A phenylalanine on one of the target's helices, with a second phenylalanine right beside it, offers a binder a broad, oily surface to lean on. It belongs to a helix-turn-helix domain-containing protein from Chloroflexota, of which our sequence may be just one domain.

Here is the target: MATTDSKLLGISKAAKILGVHPLTLRSWAEKGYIPHYKTPGGHRRFKEGDLRAFLAEMNQDGAAPTPESLAHQAIQREINAPSARKAMMAQPVRQMEISRDQRDRMRSTGQEMLELAIQYTANKSAENALEQARAIGRTYGVFSRRNGLSLSETVATFNFFRDTIVEAILDPAANITGLDASTPQVYHRLNHFFNDVLLTAVQAAEEK

And here is our starting design, a three-helix minibinder of 77 residues: MTEIEKLQQEIGSSLVKLRAKAFSLPPEDREKLGKQVEALLDDSILFLYEKAGSNEKDIESVNSFAKVMKIFFAMIF

Predicted complex (target, then binder):
Amino acid sequence: MATTDSKLLGISKAAKILGVHPLTLRSWAEKGYIPHYKTPGGHRRFKEGDLRAFLAEMNQDGAAPTPESLAHQAIQREINAPSARKAMMAQPVRQMEISRDQRDRMRSTGQEMLELAIQYTANKSAENALEQARAIGRTYGVFSRRNGLSLSETVATFNFFRDTIVEAILDPAANITGLDASTPQVYHRLNHFFNDVLLTAVQAAEEK
Amino acid sequence: MTEIEKLQQEIGSSLVKLRAKAFSLPPEDREKLGKQVEALLDDSILFLYEKAGSNEKDIESVNSFAKVMKIFFAMIF
């Protein structure tokens, strides 16, 4: 049996097979979305079979992969690695227990923060929106200290949440604000809003 | 940056992007997505513990990341 499906391709040829720019493929490979191998000289190589499998996944919907589908695939590949399967069976899961009621309250609070960010960005009752957001920030800061988060963990959690809201508001396809997301005022107001709330949360987390 | 730190950044960034792109989903569809993503996140955290092995610094890093991700996930799903 010939093993032509084990042929290794350089980034330019691999990118042509996928129909993307070589820099796009490099980014996907760096992010772990597609399997690759490095030569001793540091050059990326791709198996033709892996490219064909990836292309087949891309074409299931008749569209280019979304960040969400790429994230799912990357996570799934890491989970399905043989060593990961063994570890999952051998080690207890280390997870913080959050009750359904706490999860519902946290989700509701997260949705409230999104709505306040939209109000502030639209300059609709903006001072009131920011004060309410500060109150949420203080509650989060107290919560994080009570649950033993370090300041770096408190900030990291806040920043993941901030990035989610900012990305959603600035996505012109989503248009959740009704505002022109390309306006520099929108960007500057979002930064001011979240920087203020973050400072408030950190101050609350530091209090004795 | 260590391999574990790179994986942590990819998991976090992917969750951010997935939630932002799914923002307009109806509540029922968002809840279904959340259950699927939570299972994948839990499995990814287990995988990170496997990568850490017995390395105390890496285990501490994964413990911290798991706390952050659990709270973040609860805020957005």

Every structure and every verdict on binding you'll meet is computed, and none has been measured.

That phenylalanine is the target's Phe160, and the binder's first and third helices both rest against it. At each step, a script makes a pair of mutations in the best design so far, and we compare the result with that design.

We begin with V16I/S64N. The binder's Val16 lies against the target's Phe160, Asp163 and Thr164, while its Ser64 hydrogen-bonds to the target's Glu153. Binding is predicted to weaken sharply. The variant has no reliable placement, so we can't read its contacts. Both side chains grow, and perhaps one of these spots has no room to spare.

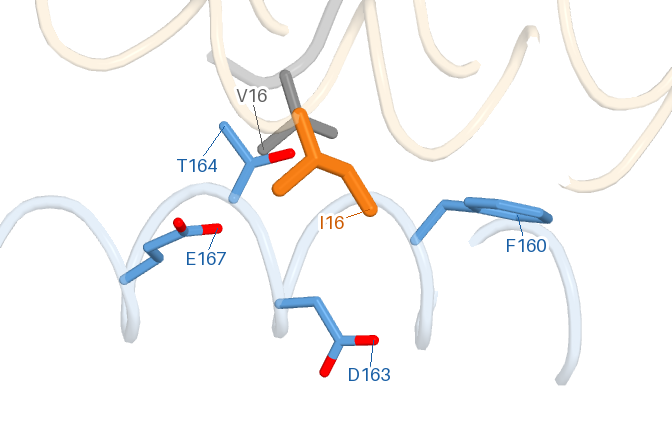
V16I, with the old side chain in gray, the new one in orange, and the target's Phe160, Asp163, Thr164 and Glu167 in blue. Throughout, dashed lines are the polar contacts of just the one model drawn; the discussion ignores those that don't recur across predictions.

Next comes L18I/S44F. Leu18 touches the target's Glu68 and His72, and Ser44 just grazes its Ile79. Predicted binding is about the same, so we keep the starting design. The binder shifts, and neither new residue holds a lasting contact, which suggests the old ones contribute little.

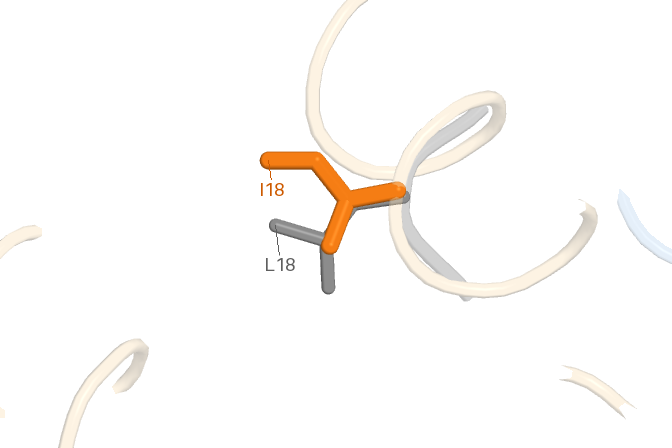
L18I, with the old binder laid onto the new pose and no target residue near enough to draw.

Now consider Y49F/V68A. Tyr49 only brushes the target's Gln91 and Arg94, but Val68 nestles among its Glu153, Ala156, Thr157 and Phe160. This step is predicted to weaken binding greatly, and again no dependable pose emerges. Trimming valine to alanine plausibly leaves a hollow in the interface, though the lost tyrosine hydroxyl could matter too.

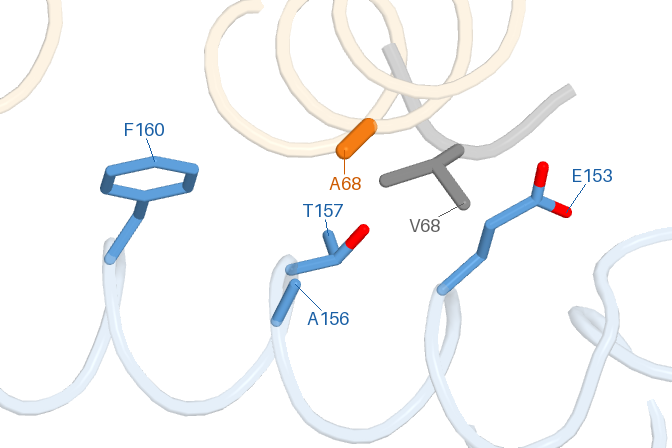
V68A beside the target's Glu153, Ala156, Thr157 and Phe160.

In L33Y/F72A, Leu33 hardly reaches the target's His72, while Phe72 presses on its Phe160 and Phe161. The pair is predicted to strengthen binding, and it becomes the best design so far. Both new residues touch the target only lightly. But the binder resettles: its Lys17 meets the target's Glu167, and its Arg19 hydrogen-bonds to Thr164 and the backbone of Phe160. Removing a bulky ring may allow a better seat, although we can't separate that from the new tyrosine.

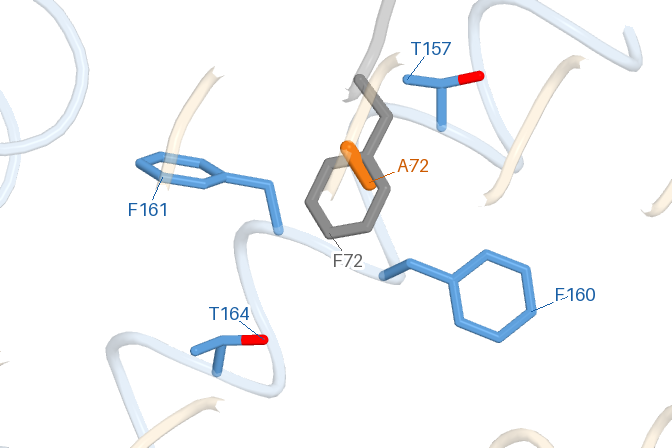
F72A with the target's Thr157, Phe160, Phe161 and Thr164.

From there we try L18F/D43I. In this pose Leu18 rests on the target's Val20 and Trp28, and Asp43 has no regular partner. The prediction is weaker binding. Ile43 finds Trp28, but Phe18 merely skims the target's Gln60, and the binder's first helix loses contacts with Asp163, Glu167 and Ala168. A gain at the edge seems a poor trade for that loss.

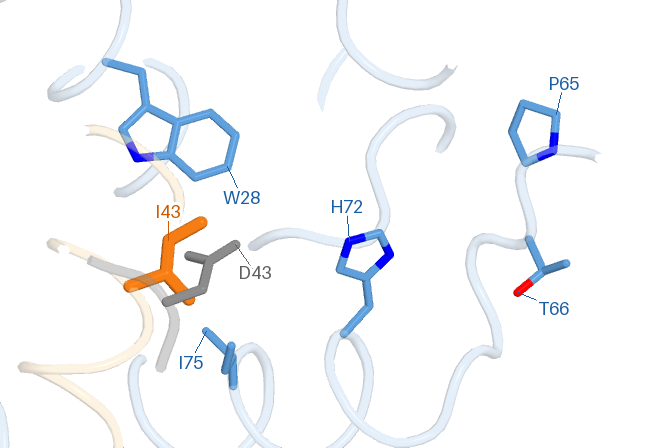
D43I among the target's Trp28, Pro65, Thr66, His72 and Ile75.

K70Y/A74Y takes us to the third helix. Lys70 holds nothing consistently, and Ala74 sits against the target's Arg103 and Met106, with a backbone hydrogen bond to Arg107. These mutations are predicted to strengthen binding, so we carry both forward. Tyr70 lies on the target's Val93, and Tyr74 keeps alanine's contacts while reaching Ile98. The binder's second helix also gains contacts with the target's Met88 and Arg85. The rings probably cover nonpolar surface that was left open.

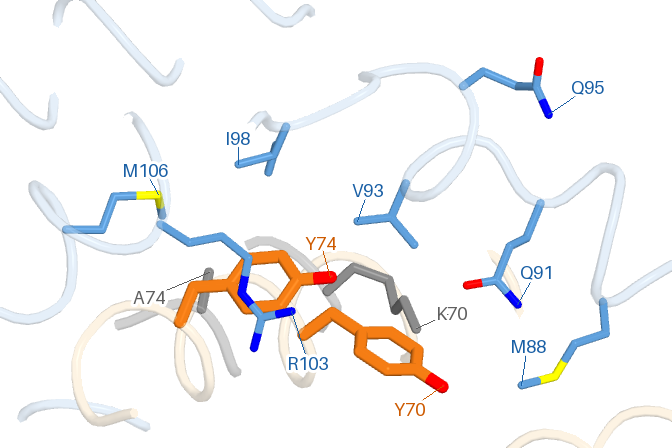
A74Y and K70Y near the target's Val93, Ile98, Arg103 and Met106.

What about I45L/F47I? Ile45 leans on the target's Met88, while Phe47 by now has no stable contact. The step is predicted to weaken binding. Ile47 picks up the target's Ile75, but Leu45 leaves Met88, and the binder's third helix comes off Pro92. Leucine and isoleucine are the same size, so branching may matter at position 45.

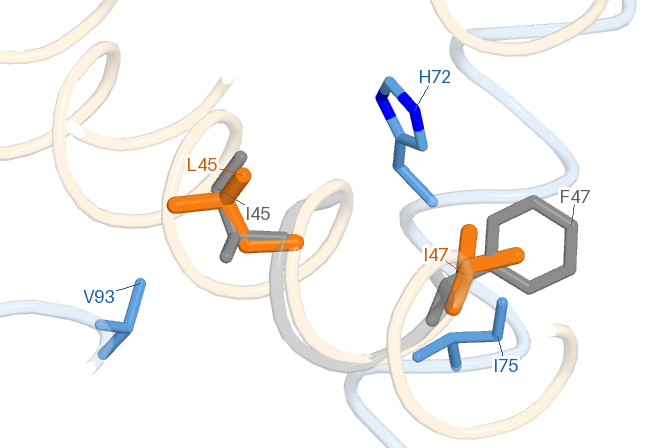
F47I and I45L, with the old binder laid onto the new pose, near the target's His72, Ile75 and Val93.

Our next step is A66W/M75Y. Ala66 lightly touches the target's Gln91 and Val93, and Met75 tucks against its Tyr140 and Phe161. Predicted binding weakens steeply. Trp66 reaches the target's Met96, and Tyr75 meets Thr139, Tyr140 and Phe143 but misses Phe161. Meanwhile, the binder's second helix loses contacts with Met88 and Ala84. The tryptophan's bulk or the tyrosine's hydroxyl may force that rearrangement.

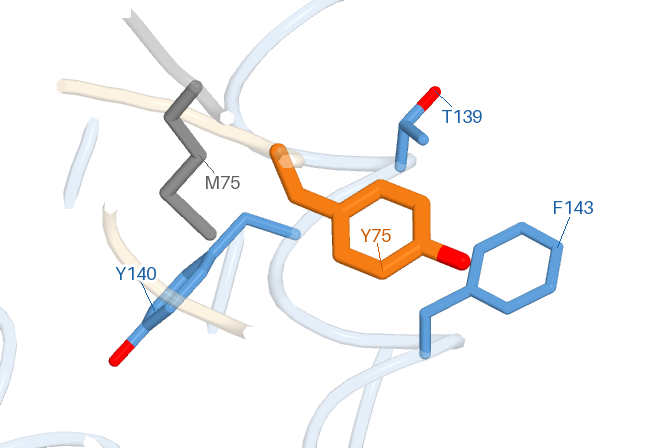
M75Y, with the old binder laid onto the new pose, beside the target's Thr139, Tyr140 and Phe143.

With S14N/F47E, we change two residues that have no persistent contact with the target. Binding is predicted to weaken drastically. The replacements have none either, yet the second helix again loses contacts with the target's Met88 and Ala84. Nothing at the mutated positions explains why.

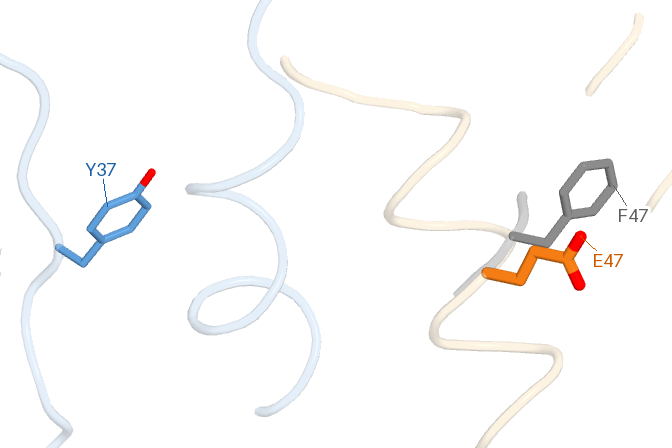
F47E and the target's Tyr37.

Then we have L46S/N63P. Leu46 covers the target's Ala84 and Arg85, and Asn63 rests on its Pro92. Here the prediction is for much weaker binding. Ser46 scarcely touches the target, its neighbors let go of Met88 and Ala84, and Pro63 meets the target's Gln95. Serine gives up a hydrophobic contact and proline can distort a helix, so either could be responsible.

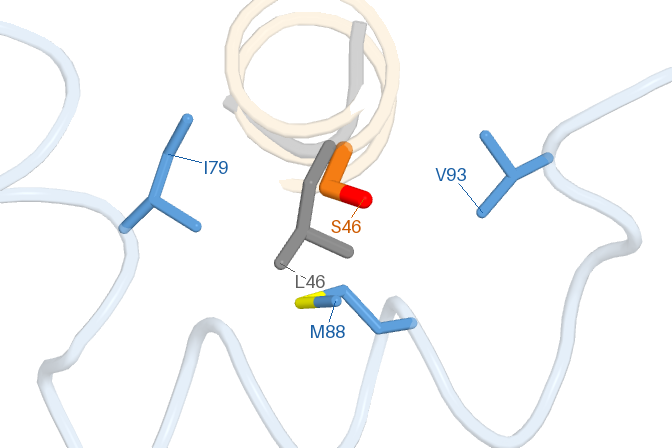
L46S, with the old binder laid onto the new pose, near the target's Ile79, Met88 and Val93.

L15Y/R19F returns us to the first helix. Leu15 grazes the target's Phe160, while Arg19 lies against it and hydrogen-bonds to Thr164. Binding is predicted to strengthen, making this the best design so far. Tyr15 still only grazes, but Phe19 rests on both Phe160 and Thr164. The binder's Lys17 gains a salt bridge to Glu167, and its Phe23 reaches the target's Gly110 and Gln111. A ring likely suits this oily patch better than a charged side chain, though Tyr15 may contribute.

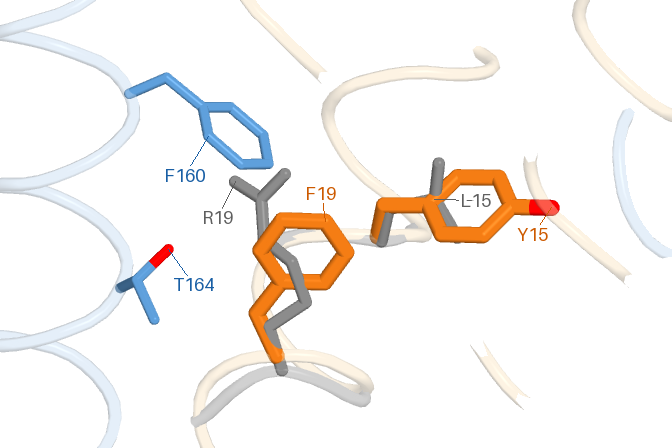
R19F and L15Y, with the old binder laid onto the new pose, by the target's Phe160 and Thr164.

Building on that, we make S24W/V68L. Ser24 just reaches the target's Ile176, and Val68 sits on its Ala156, Thr157 and Phe160. This pair is predicted to weaken binding. Trp24 finds the target's Ala174 and Leu68 keeps valine's partners, but the binder's hydrogen bonds to Gln111 and Arg103 disappear. Together with the earlier alanine, this suggests a space sized for valine, although neither replacement is tested alone.

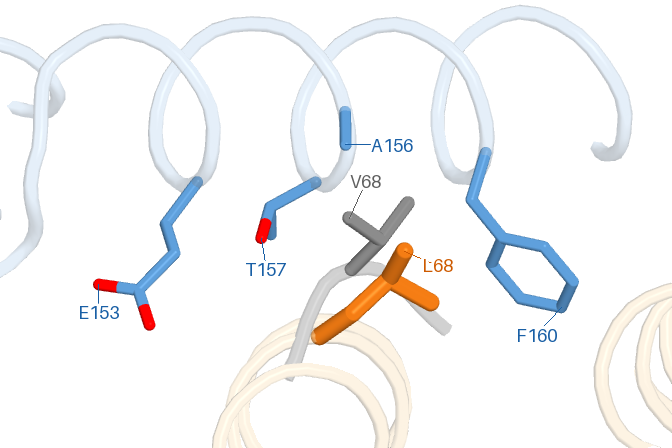
V68L against the target's Glu153, Ala156, Thr157 and Phe160.

Take E10V/L40F. Glu10 has no fixed partner, and Leu40 skims the target's Pro65 and Leu70. Predicted binding hardly moves, so we adopt neither mutation. Val10 now touches Pro65, and Phe40 meets the target's Pro67 and Ala71. Extra packing on this outlying stretch apparently adds little.

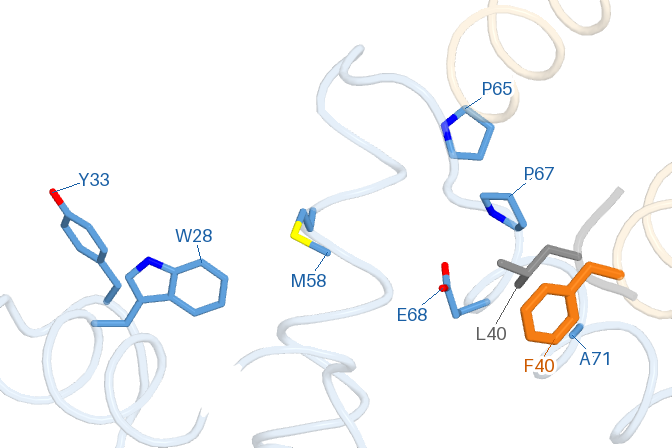
L40F near the target's Pro65, Pro67, Glu68 and Ala71.

In D42N/M75F, Asp42 touches the target's Met88, while Met75 contacts its Thr109, Tyr140 and Phe161 and makes a backbone hydrogen bond to Gly110. The step leaves predicted binding essentially unchanged, and we set it aside. Asn42 stays on Met88, so the charge seems dispensable. Phe75 keeps methionine's packing and adds the target's Met106, but lacks the backbone bond. Evidently a ring can fit here.

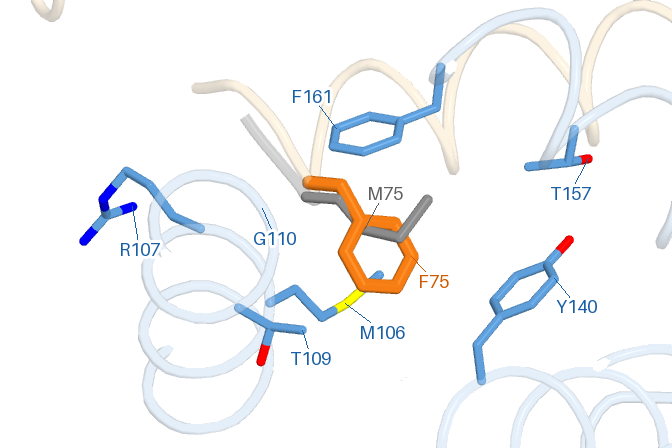
M75F among the target's Met106, Thr109, Gly110, Tyr140 and Phe161.

We turn to E10Q/A39L, where neither original residue keeps in touch with the target. No real change in binding is predicted. Gln10 stays free, and Leu39 reaches the target's Trp28 and Tyr33, another peripheral contact that seems to count for little.

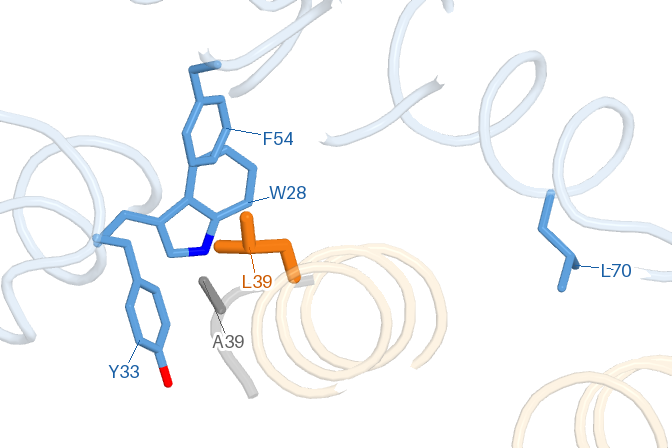
A39L with the target's Trp28, Tyr33, Phe54 and Leu70.

S14D/F47K revisits two positions that still lack regular partners. Predicted binding stays level. Asp14 brushes the target's Lys31, Lys47 holds nothing, and the binder's Lys17 loses its salt bridge to Glu167. So position 47 doesn't seem to need a ring, and that salt bridge may be optional.

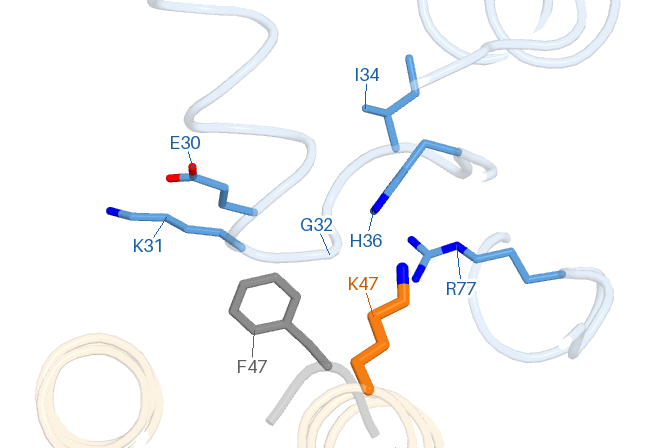
F47K near the target's Glu30, Lys31, His36 and Arg77.

Now for F23K/M75F. Phe23 spreads across the target's Gly110, Gln111, Leu114, Ile165 and Ala168, and Met75 lies against its Thr109, Tyr140 and Phe161. The predicted effect on binding is negligible. Phe75 packs as it did before. Lys23 keeps Leu114 and Ala168 and hydrogen-bonds to Gln111, so its long carbon chain and polar tip may together stand in for the ring.

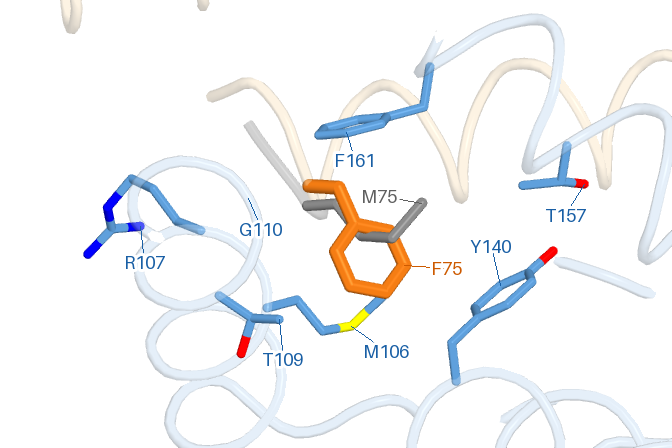
M75F beside the target's Met106, Arg107, Thr109, Tyr140 and Phe161.

In S13K/Y74F, Ser13 has no lasting contact, while Tyr74 covers the target's Ile98, Arg103 and Met106, with hydrogen bonds involving the backbone to Arg103 and Arg107. Binding is predicted to be much the same. Lys13 finds no partner, and Phe74 keeps the packing and the Arg107 bond while losing the one to Arg103. The hydroxyl appears unnecessary.

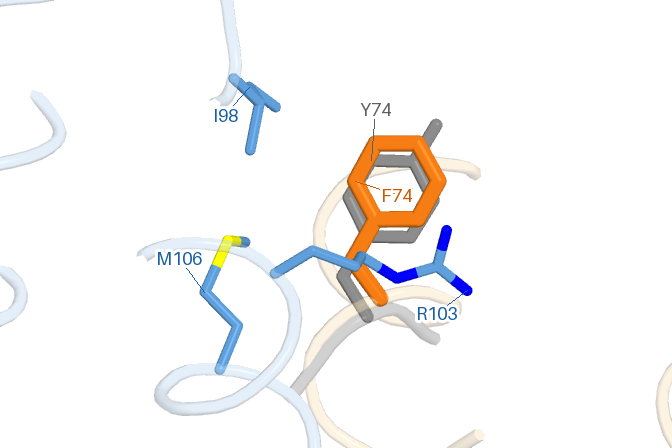
Y74F with the target's Ile98, Arg103 and Met106.

The best design overall therefore carries L33Y/F72A, K70Y/A74Y and L15Y/R19F. It is predicted to bind far more strongly than our starting design, and its interface is modelled with confidence.

Here is its sequence: MTEIEKLQQEIGSSYVKLFAKAFSLPPEDREKYGKQVEALLDDSILFLYEKAGSNEKDIESVNSFAKVMYIAFYMIF

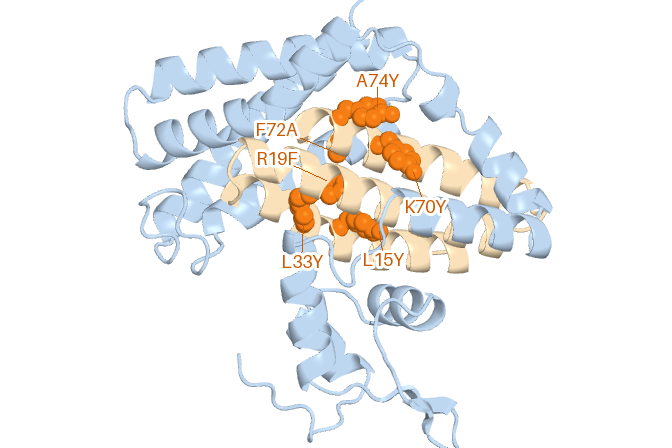
The whole final complex, with the target in pale blue, the binder in pale orange, and the side chains that differ from the start as orange spheres.

So what does this target want? Bearing in mind that every mutation comes paired, the predictions favor a close hydrophobic fit around its Phe160. On the binder, that means valine at 16 and 68, an aromatic ring at 19 and a small residue at 72. Methionine or phenylalanine at 75 suits the target's Tyr140 and Phe161. Tyrosine at 70 and either tyrosine or phenylalanine at 74 cover its Val93, Ile98 and Met106, and position 23 accepts phenylalanine or lysine.

The predictions also favor keeping the binder's Ile45, Leu46 and Tyr49 on the target's Met88 and Ala84, since several of the largest setbacks loosen that patch. The binder's Ser64 and Lys67 supply polar partners for the target's Glu153. The changes to be wary of are resizing position 16 or 68, tryptophan at 66, tyrosine at 75, serine at 46, proline at 63, and the unexplained S14N/F47E pair. Added contacts near the target's Trp28 and Pro65 bring no predicted gain, so the predictions favor refining the central fit over widening the interface.